# Substitutions in a minibinder against a bacterial DUF4258 domain-containing protein

Target, a bacterial DUF4258 domain-containing protein: MPKAAVNASIPPAAGANAARYVTIIYTKHALEMLAQRKLKKELADECAKNPDKILPAREDKKIYLKNFGKNYLKLIISEEEKQLVVVTLYWLAKKRSEK

Starting binder: SVIEEMRRLYDRAIRHMRRVLREGRGREARREAEYIIDDAMYQGADLAEDYGADPEAVRELYRYVLRRLRRIADPEFVRRIERELERIYRRLQ

Modelled complex:
């Protein structure tokens, strides 16, 4: 049981974890991919804020996934102390069997 | 074919990296080049796994990619990518 449940004293890091009050930063590459892949930044922001799944990735990065109906949006995130850095993003391709 | 799609993916990434490394300098250019190739590796791995790519064809493609990278990036960078591509290849077997 975390101490926050006992006395409600929340350290600043706990507030960031509980409410996701972190800044979302896009690398230059990620910004270029938004344009090139015709990806709305609002969807990427939504995935970063409210992912359906978070999976480990290579080099201590994370994979954030969110289902927007037809496809999952995949973000590669570097989680830093006060910010989430979107390294790149793309729609997951549909598998052949799901045509 | 999935191998052709993967090759196009890596070719685009390598051309982009070449521009970034040629036009930029220092750690920022290198960091951006890393983001570019990492993007290609994530997408390439997804394609290979999702569509059941022939592991031998993937191995040949990776050799081609590494040959291209050796021409534009320093040896330490290339060794990192080689290790990552090897990891992906082994997951396909």
């Amino acid at each position: 049981m975390p101490k926050a449940a006992v006395n409600a004293s929340i350290p600043p890091a706990a507030g960031a974890n509980a409410a996701r009050y972190v800044t979302i930063i896009y690398t230059k590459h990620a910004l270029e991919m938004l344009a090139q892949r015709k990806l709305k930044k609002e969807l990427a922001d939504e995935c970063a804020k409210n992912p359906d799944k978070i999976l480990p990735a290579r080099e201590d990065k994370k994979i954030y996934l969110k289902n927007f109906g037809k496809n999952y949006l995949k973000l590669i995130i570097s989680e830093e102390e006060k910010q989430l850095v979107v390294v790149t993003l793309y729609w997951l391709a549909k598998k052949r069997s799901e045509k | 074919s999935v191998i052709e799609e993967m090759r196009r993916l890596y070719d685009r990434a390598i051309r982009h990296m070449r521009r970034v490394l040629r036009e930029g300098r220092g750690r920022e250019a290198r960091r951006e080049a890393e983001y570019i190739i990492d993007d290609a590796m994530y997408q390439g791995a997804d394609l290979a796994e999702d569509y059941g790519a022939d592991p031998e064809a993937v191995r040949e493609l990776y050799r081609y990619v590494l040959r291209r990278l050796r021409r534009i990036a320093d040896p330490e960078f290339v060794r990192r990518i080689e290790r990552e591509l090897e990891r992906i290849y082994r997951r396909l077997q």

All structures, and all judgments of whether binding rises, falls or holds, are computed rather than measured.

## Step 1: I36H, R80N and E84F

Should the binder carry I36H, R80N and E84F, its predicted affinity holds about steady. His36 hydrogen-bonds to target His29, which Ile36 only grazed, and Asn80 hydrogen-bonds to target Arg58 and Glu59. Phe84 rests against Arg58 but gives up the salt bridge Glu84 made there, while binder Asp50 loses contact with target Lys95. Gains and losses may cancel, and the starting design remains the incumbent.

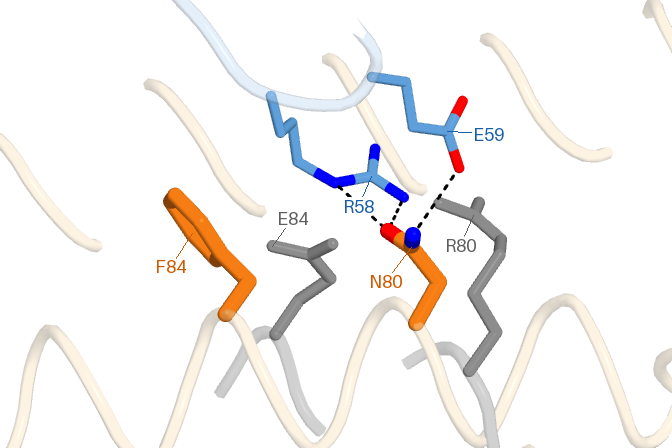
R80N and E84F beside target Arg58 and Glu59, with old side chains in gray, new ones in orange and target residues in blue. These views use one predicted model apiece and draw its polar contacts as dashes; the text counts only contacts that most of the models share.

## Step 2: D46L

Evaluated next is D46L, which gives a far looser predicted binder than the incumbent. Asp46, in the binder's second helix, forms a salt bridge with target Lys74 and a hydrogen bond with target Tyr90. Leucine can make neither, which probably explains why the variant cannot be placed reliably. Asp46 stays.

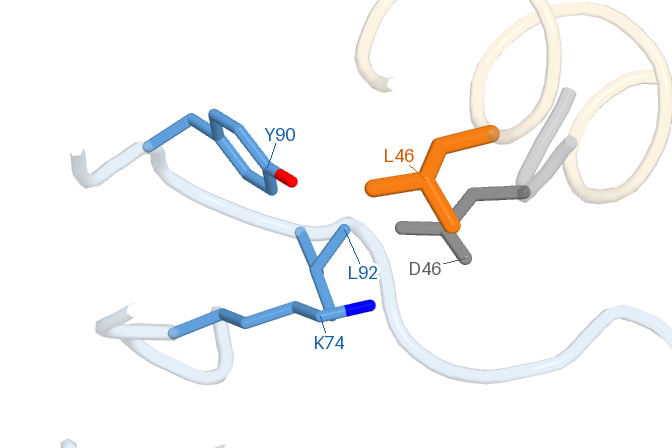
D46L with target Lys74, Tyr90 and Leu92.

## Step 3: D39N

With D39N, the modelled association deteriorates sharply. Binder Asp39 hydrogen-bonds to target His29 and Thr88 and pairs with target Arg37, whereas the Asn39 variant has no dependable bound position. Asparagine keeps the size and much of the hydrogen-bonding ability, so the negative charge appears to matter. The substitution is dropped.

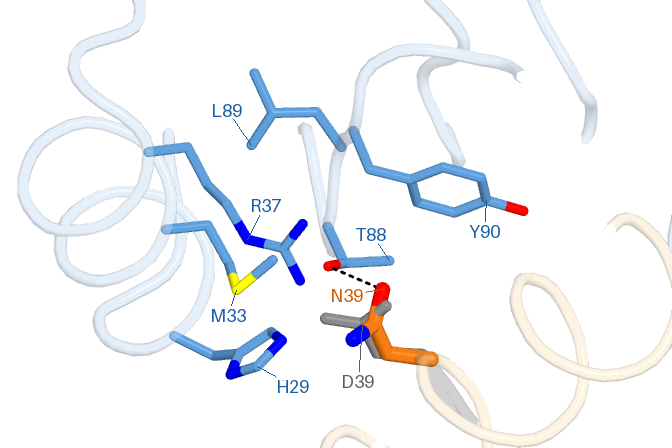
D39N among target His29, Arg37 and Thr88.

## Step 4: H16K and Y42D

Should the binder carry H16K and Y42D, its affinity is expected to fall steeply, and both are rejected. Lys16, in the first helix, turns a marginal contact with target Glu32 into a salt bridge and hydrogen-bonds to target Gln36. Asp42 pairs with target Arg58 and retains the contacts with Tyr90, but loses the tyrosine's packing against Ala57, Arg58 and Ile76. Binder Asp38 also comes near the like-charged target Glu59. The new ion pairs seem poor compensation for the ring.

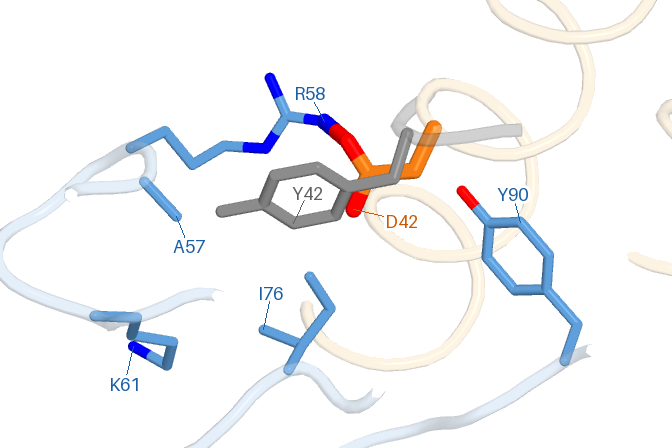
Y42D with target Ala57, Arg58, Ile76 and Tyr90.

## Step 5: E32A, Y35K and E84V

The combination of E32A, Y35K and E84V yields a much looser predicted binder than the incumbent, and is discarded. Binder Glu32 lies against target Lys28 and His29, Tyr35 covers target Thr27, His29 and Val87, and Glu84 pairs with target Arg58. No trustworthy complex emerges once all three change, and their effects cannot be separated.

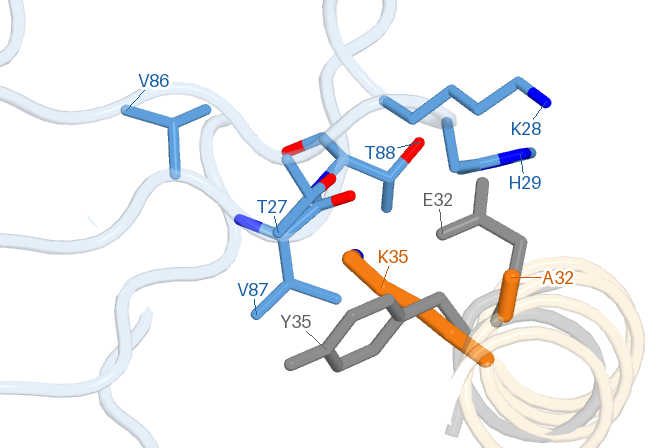
Y35K and E32A laid onto the earlier pose, near target Thr27, Lys28, His29 and Val87.

## Step 6: D39Q

With D39Q, the computed association weakens greatly. Glutamine is longer than aspartate and lacks the charge for the salt bridge to target Arg37, and the binder's position becomes uncertain. As with asparagine, a neutral amide appears insufficient, so Asp39 is retained.

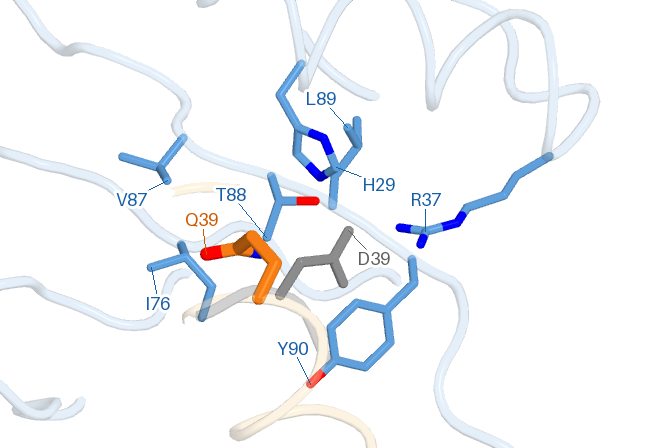
D39Q laid onto the earlier pose, with target His29, Arg37 and Thr88.

## Step 7: Q43R and Y51I

Should the binder carry Q43R and Y51I, its predicted affinity rises, and this variant becomes the incumbent. Arg43 keeps the glutamine's contact with target Tyr90 and also lies along target Arg37, despite their shared charge. Ile51 makes no lasting contact, where Tyr51 brushed target Ala93 and Arg96. Binder Asp39 loses its hydrogen bond to target His29, and binder Tyr42 its backbone bond to Tyr90. The added packing may help, but the contacts do not clearly explain the gain.

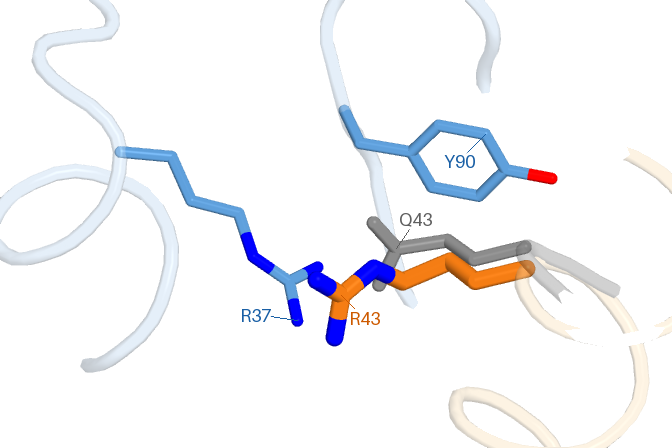
Q43R beside target Arg37 and Tyr90.

## Step 8: Y42K, R80Q and E84R

Under evaluation are Y42K, R80Q and E84R, and the result is predicted to bind far more loosely than the incumbent. Lys42 replaces the ring that spans target Ala57, Arg58, Ile76 and Tyr90, Arg84 reverses a charge paired with Arg58, and Gln80 replaces a residue that only skims target Glu59. No reliable arrangement is found, plausibly because of lost packing and added positive charge near Arg58. None is kept.

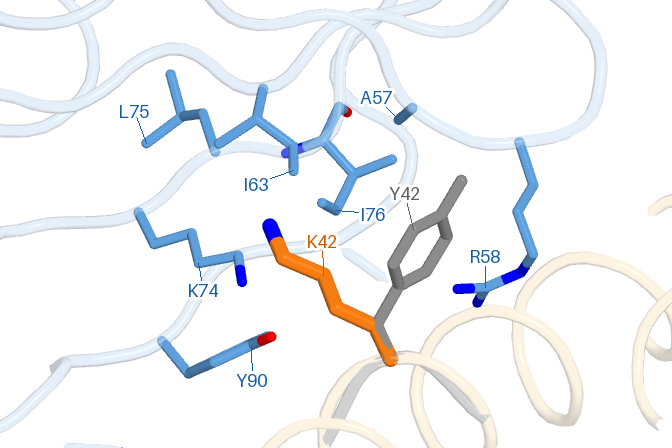
Y42K laid onto the earlier pose, among target Ala57, Arg58, Ile76 and Tyr90.

## Step 9: E32H, Y35N and R87E

With E32H, Y35N and R87E, the modelled association improves, and all three are carried forward. Binder Glu32 sat close to the target's own Glu32; His32 instead hydrogen-bonds to that carboxylate and nestles against target Lys28 and His29. Asn35 keeps the tyrosine's contacts with target His29 and Val87, but not Thr27. Position 87 stays peripheral, shifting from target Glu59 to Arg58. Replacing repulsion with a hydrogen bond is a plausible cause, though it is not tested alone.

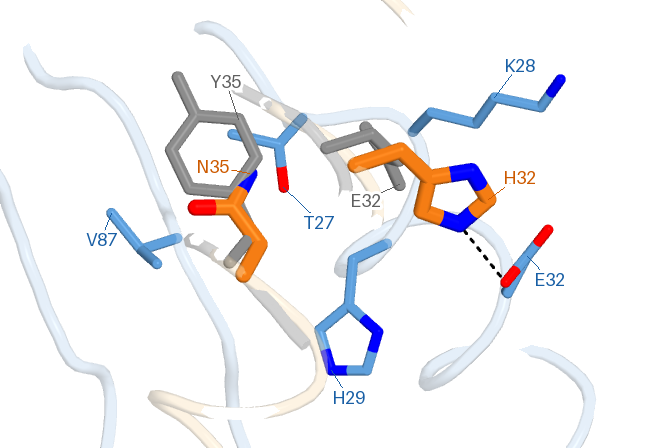
E32H and Y35N with target Thr27, Lys28, His29, Glu32 and Val87.

## Step 10: H32P, D50T and I88L

Should the binder carry H32P, D50T and I88L, its expected affinity drops markedly, so the incumbent stands. Pro32 loses the histidine's steady contacts and may distort the second helix, while binder Ile36 parts from target His29. Thr50 only brushes the target from Ala93 to Arg96, where Asp50 leaned on Arg96, and Leu88 loses a faint contact with target Arg58. A new salt bridge from binder Arg80 to target Glu59 apparently cannot compensate.

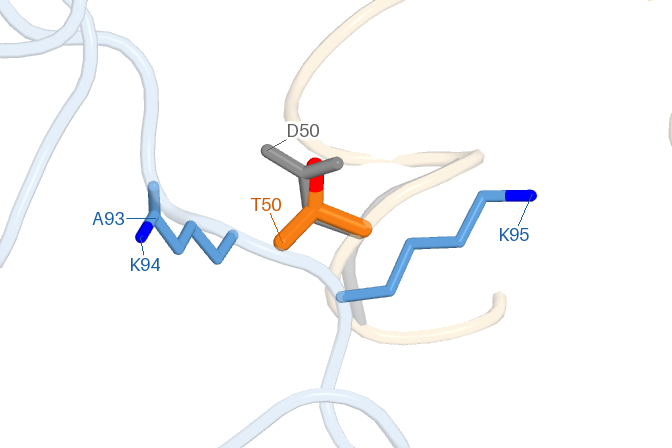
D50T near target Ala93, Lys94 and Lys95, with the old binder laid onto the new pose.

## Step 11: H32W and R43P

Pairing H32W with R43P produces a far looser predicted binder than the incumbent, and neither is kept. Tryptophan may be too bulky for the histidine's place beside target Lys28, His29 and Glu32. Proline removes the arginine that lies on target Arg37 and Tyr90, and tends to break helices. Either could explain why no credible complex is obtained.

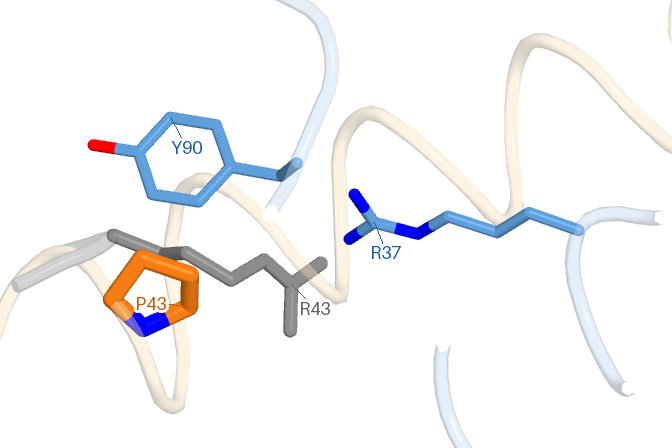
R43P with target Arg37 and Tyr90.

## Step 12: Y42L, R83Q and E87D

With Y42L, R83Q and E87D, the computed association deteriorates substantially, and the variant is set aside. The binder shifts on the target. Leu42 still reaches target Ile76 and Tyr90 but not Ala57 or Arg58, suggesting that hydrophobicity alone does not replace the ring. Gln83 also forfeits the salt bridge from Arg83 to target Glu59, and Asp87 loses a marginal contact with Arg58.

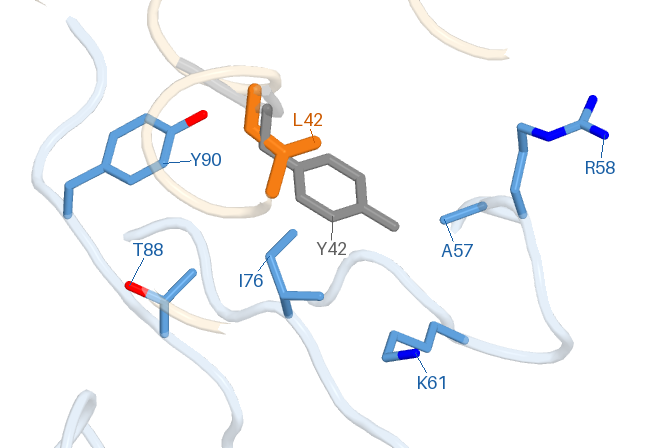
Y42L with target Ala57, Arg58, Ile76 and Tyr90.

## Step 13: E84N

Should the binder carry E84N, its predicted affinity rises, making it the incumbent. Glu84, in the fourth helix, pairs with target Arg58 but also lies near the negatively charged target Glu59. Asn84 stays against Arg58 with neither the salt bridge nor the repulsion. A small neutral amide seems to suit this patch of mixed charge, although the other uncharged replacements here, tested only in combinations, bring no gain.

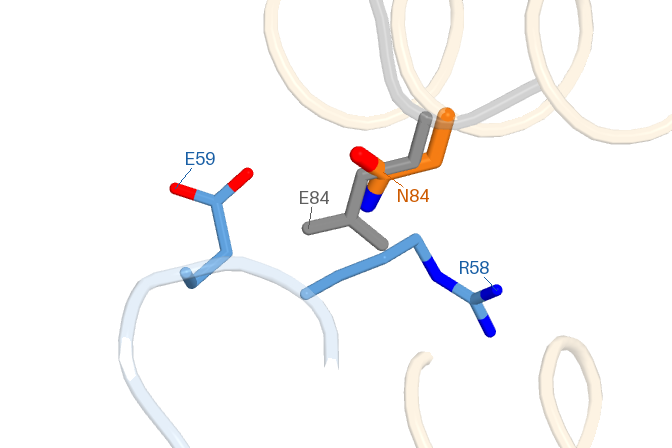
E84N beside target Arg58 and Glu59.

## Step 14: E28P, H32E and D46E

The variant bearing E28P, H32E and D46E is predicted to bind much more loosely than the incumbent, and is rejected. Binder Glu28 has no persistent target contact, but proline could disturb its helix. H32E restores an acid where the target presents one, and D46E lengthens the side chain that engages target Lys74 and Tyr90. The bound geometry is unresolved, and any of these may contribute.

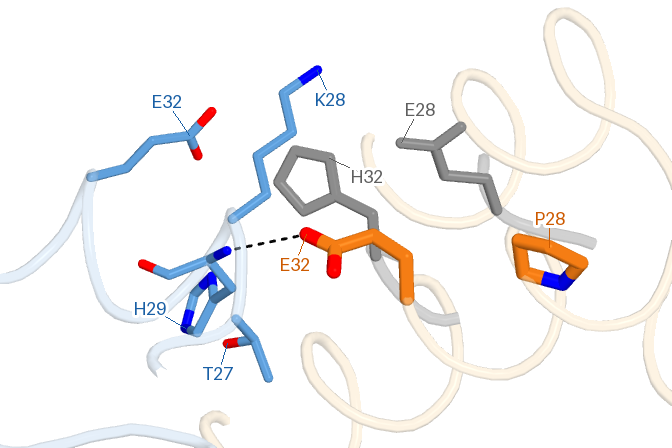
H32E and E28P near target Thr27, Lys28, His29 and Glu32.

## Step 15: D39I and I88Q

With D39I and I88Q, the modelled association falls away sharply, and both are dropped. Isoleucine cannot reproduce the aspartate's salt bridge to target Arg37 or its hydrogen bond to target Thr88. Binder Ile88 only grazes target Arg58, so position 39 is the likelier reason that the binder finds no settled placement.

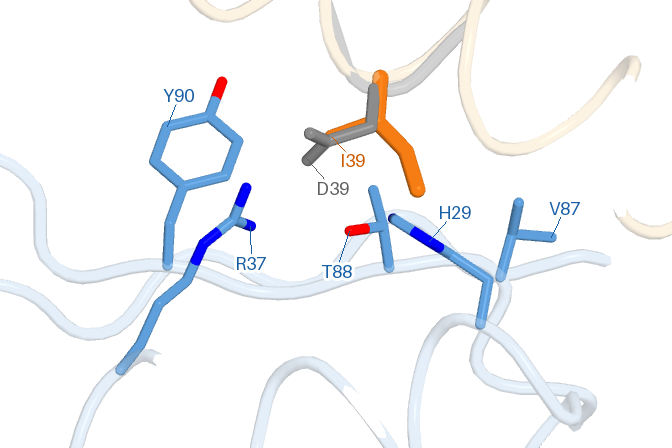
D39I laid onto the earlier pose, with target His29, Arg37 and Thr88.

## Step 16: R43L, N84I and I88L

Should the binder carry R43L, N84I and I88L, its affinity is expected to fall steeply, leaving the incumbent unchanged. Branched hydrocarbons replace Arg43, which contacts target Arg37 and Tyr90, and Asn84, which contacts target Arg58; position 88 is peripheral. These largely polar surroundings may suit them poorly, but without a reliable complex the cause stays open.

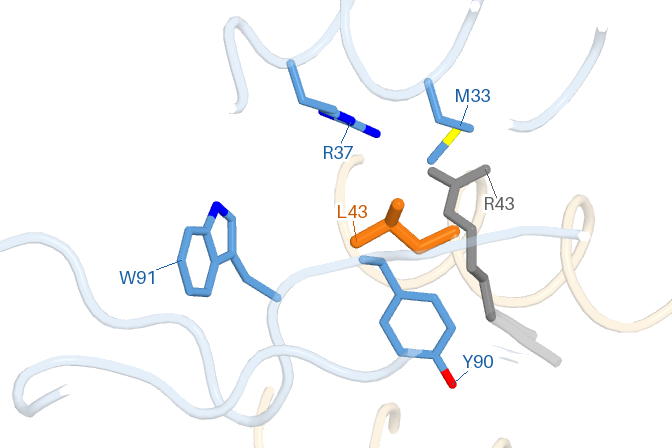
R43L with target Met33, Arg37 and Tyr90.

## Step 17: D39L and M41I

Evaluating D39L with M41I gives a far looser predicted binder than the incumbent, and the pair is discarded. Binder Met41 has only a glancing contact with target Arg58, whereas leucine at position 39 removes the carboxylate serving target Arg37 and Thr88. The variant cannot be positioned with certainty, consistent with earlier replacements of Asp39.

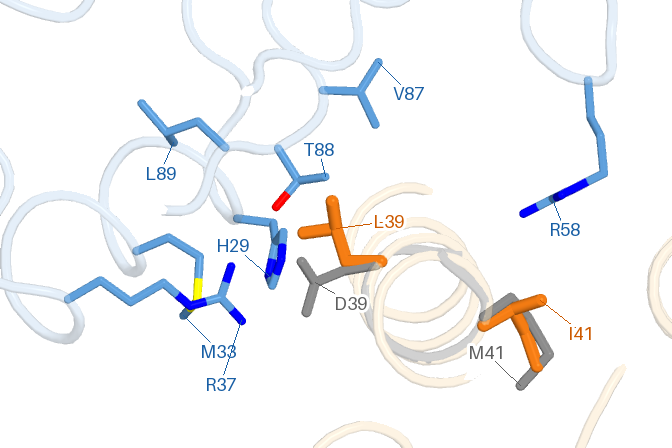
D39L and M41I laid onto the earlier pose, with target His29, Arg37, Arg58 and Thr88.

## Step 18: E28D, D39R and Y42S

With E28D, D39R and Y42S, the computed association deteriorates severely, and none is adopted. Arg39 puts a positive charge where aspartate paired with target Arg37, and Ser42 is too small to span target Ala57, Arg58, Ile76 and Tyr90. Binder Glu28 has no steady contact to lose, so the other two substitutions more likely explain the lack of a convincing complex.

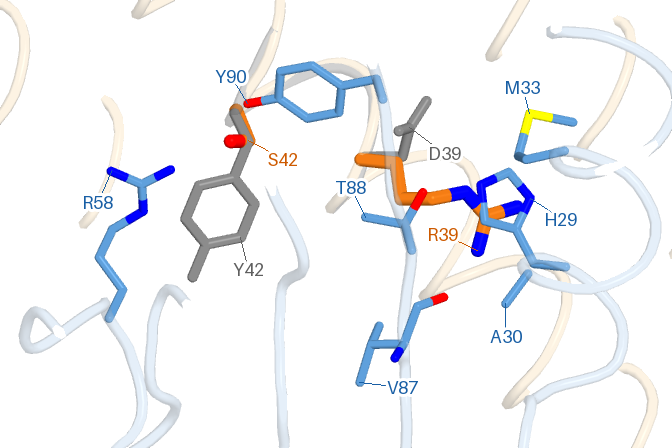
Y42S and D39R laid onto the earlier pose, with target His29, Arg58, Thr88 and Tyr90.

## The final design

The best design is the incumbent from step 13, carrying E32H, Y35N, Q43R, Y51I, E84N and R87E. It is predicted to bind far better than the starting design, with a confidently modelled interface.

Final binder: SVIEEMRRLYDRAIRHMRRVLREGRGREARRHAENIIDDAMYRGADLAEDIGADPEAVRELYRYVLRRLRRIADPEFVRRIERNLEEIYRRLQ

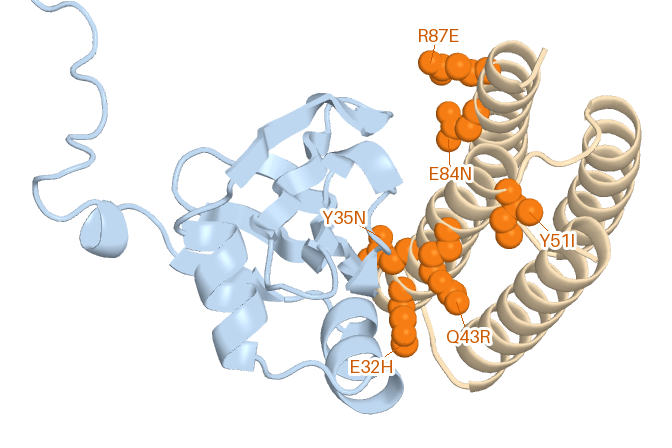
The final complex, with the target in pale blue, the binder in pale orange and side chains that differ from the start as orange spheres.

## What the predictions favor

The binder's second helix carries most of the interface. The predictions favor aspartate at position 39, facing target Arg37 and Thr88, and at position 46, facing target Lys74 and Tyr90; single substitutions support both. Between them, they favor tyrosine at position 42, spread across target Ala57, Arg58, Ile76 and Tyr90, although its replacements are tested only in combinations.

Around this core, the favored design has histidine at position 32 to hydrogen-bond with target Glu32, Asn35 and Ile36 against target His29, and Arg43 along target Arg37 and Tyr90. These preferences are less certain, since none is isolated. In the fourth helix, a single substitution supports neutral asparagine over glutamate at position 84, beside target Arg58 and Glu59.

The predictions argue against removing either core carboxylate, shrinking or charging position 42, and placing proline in the second helix. They also discourage counting on added salt bridges, which may not repay lost packing or a like charge nearby.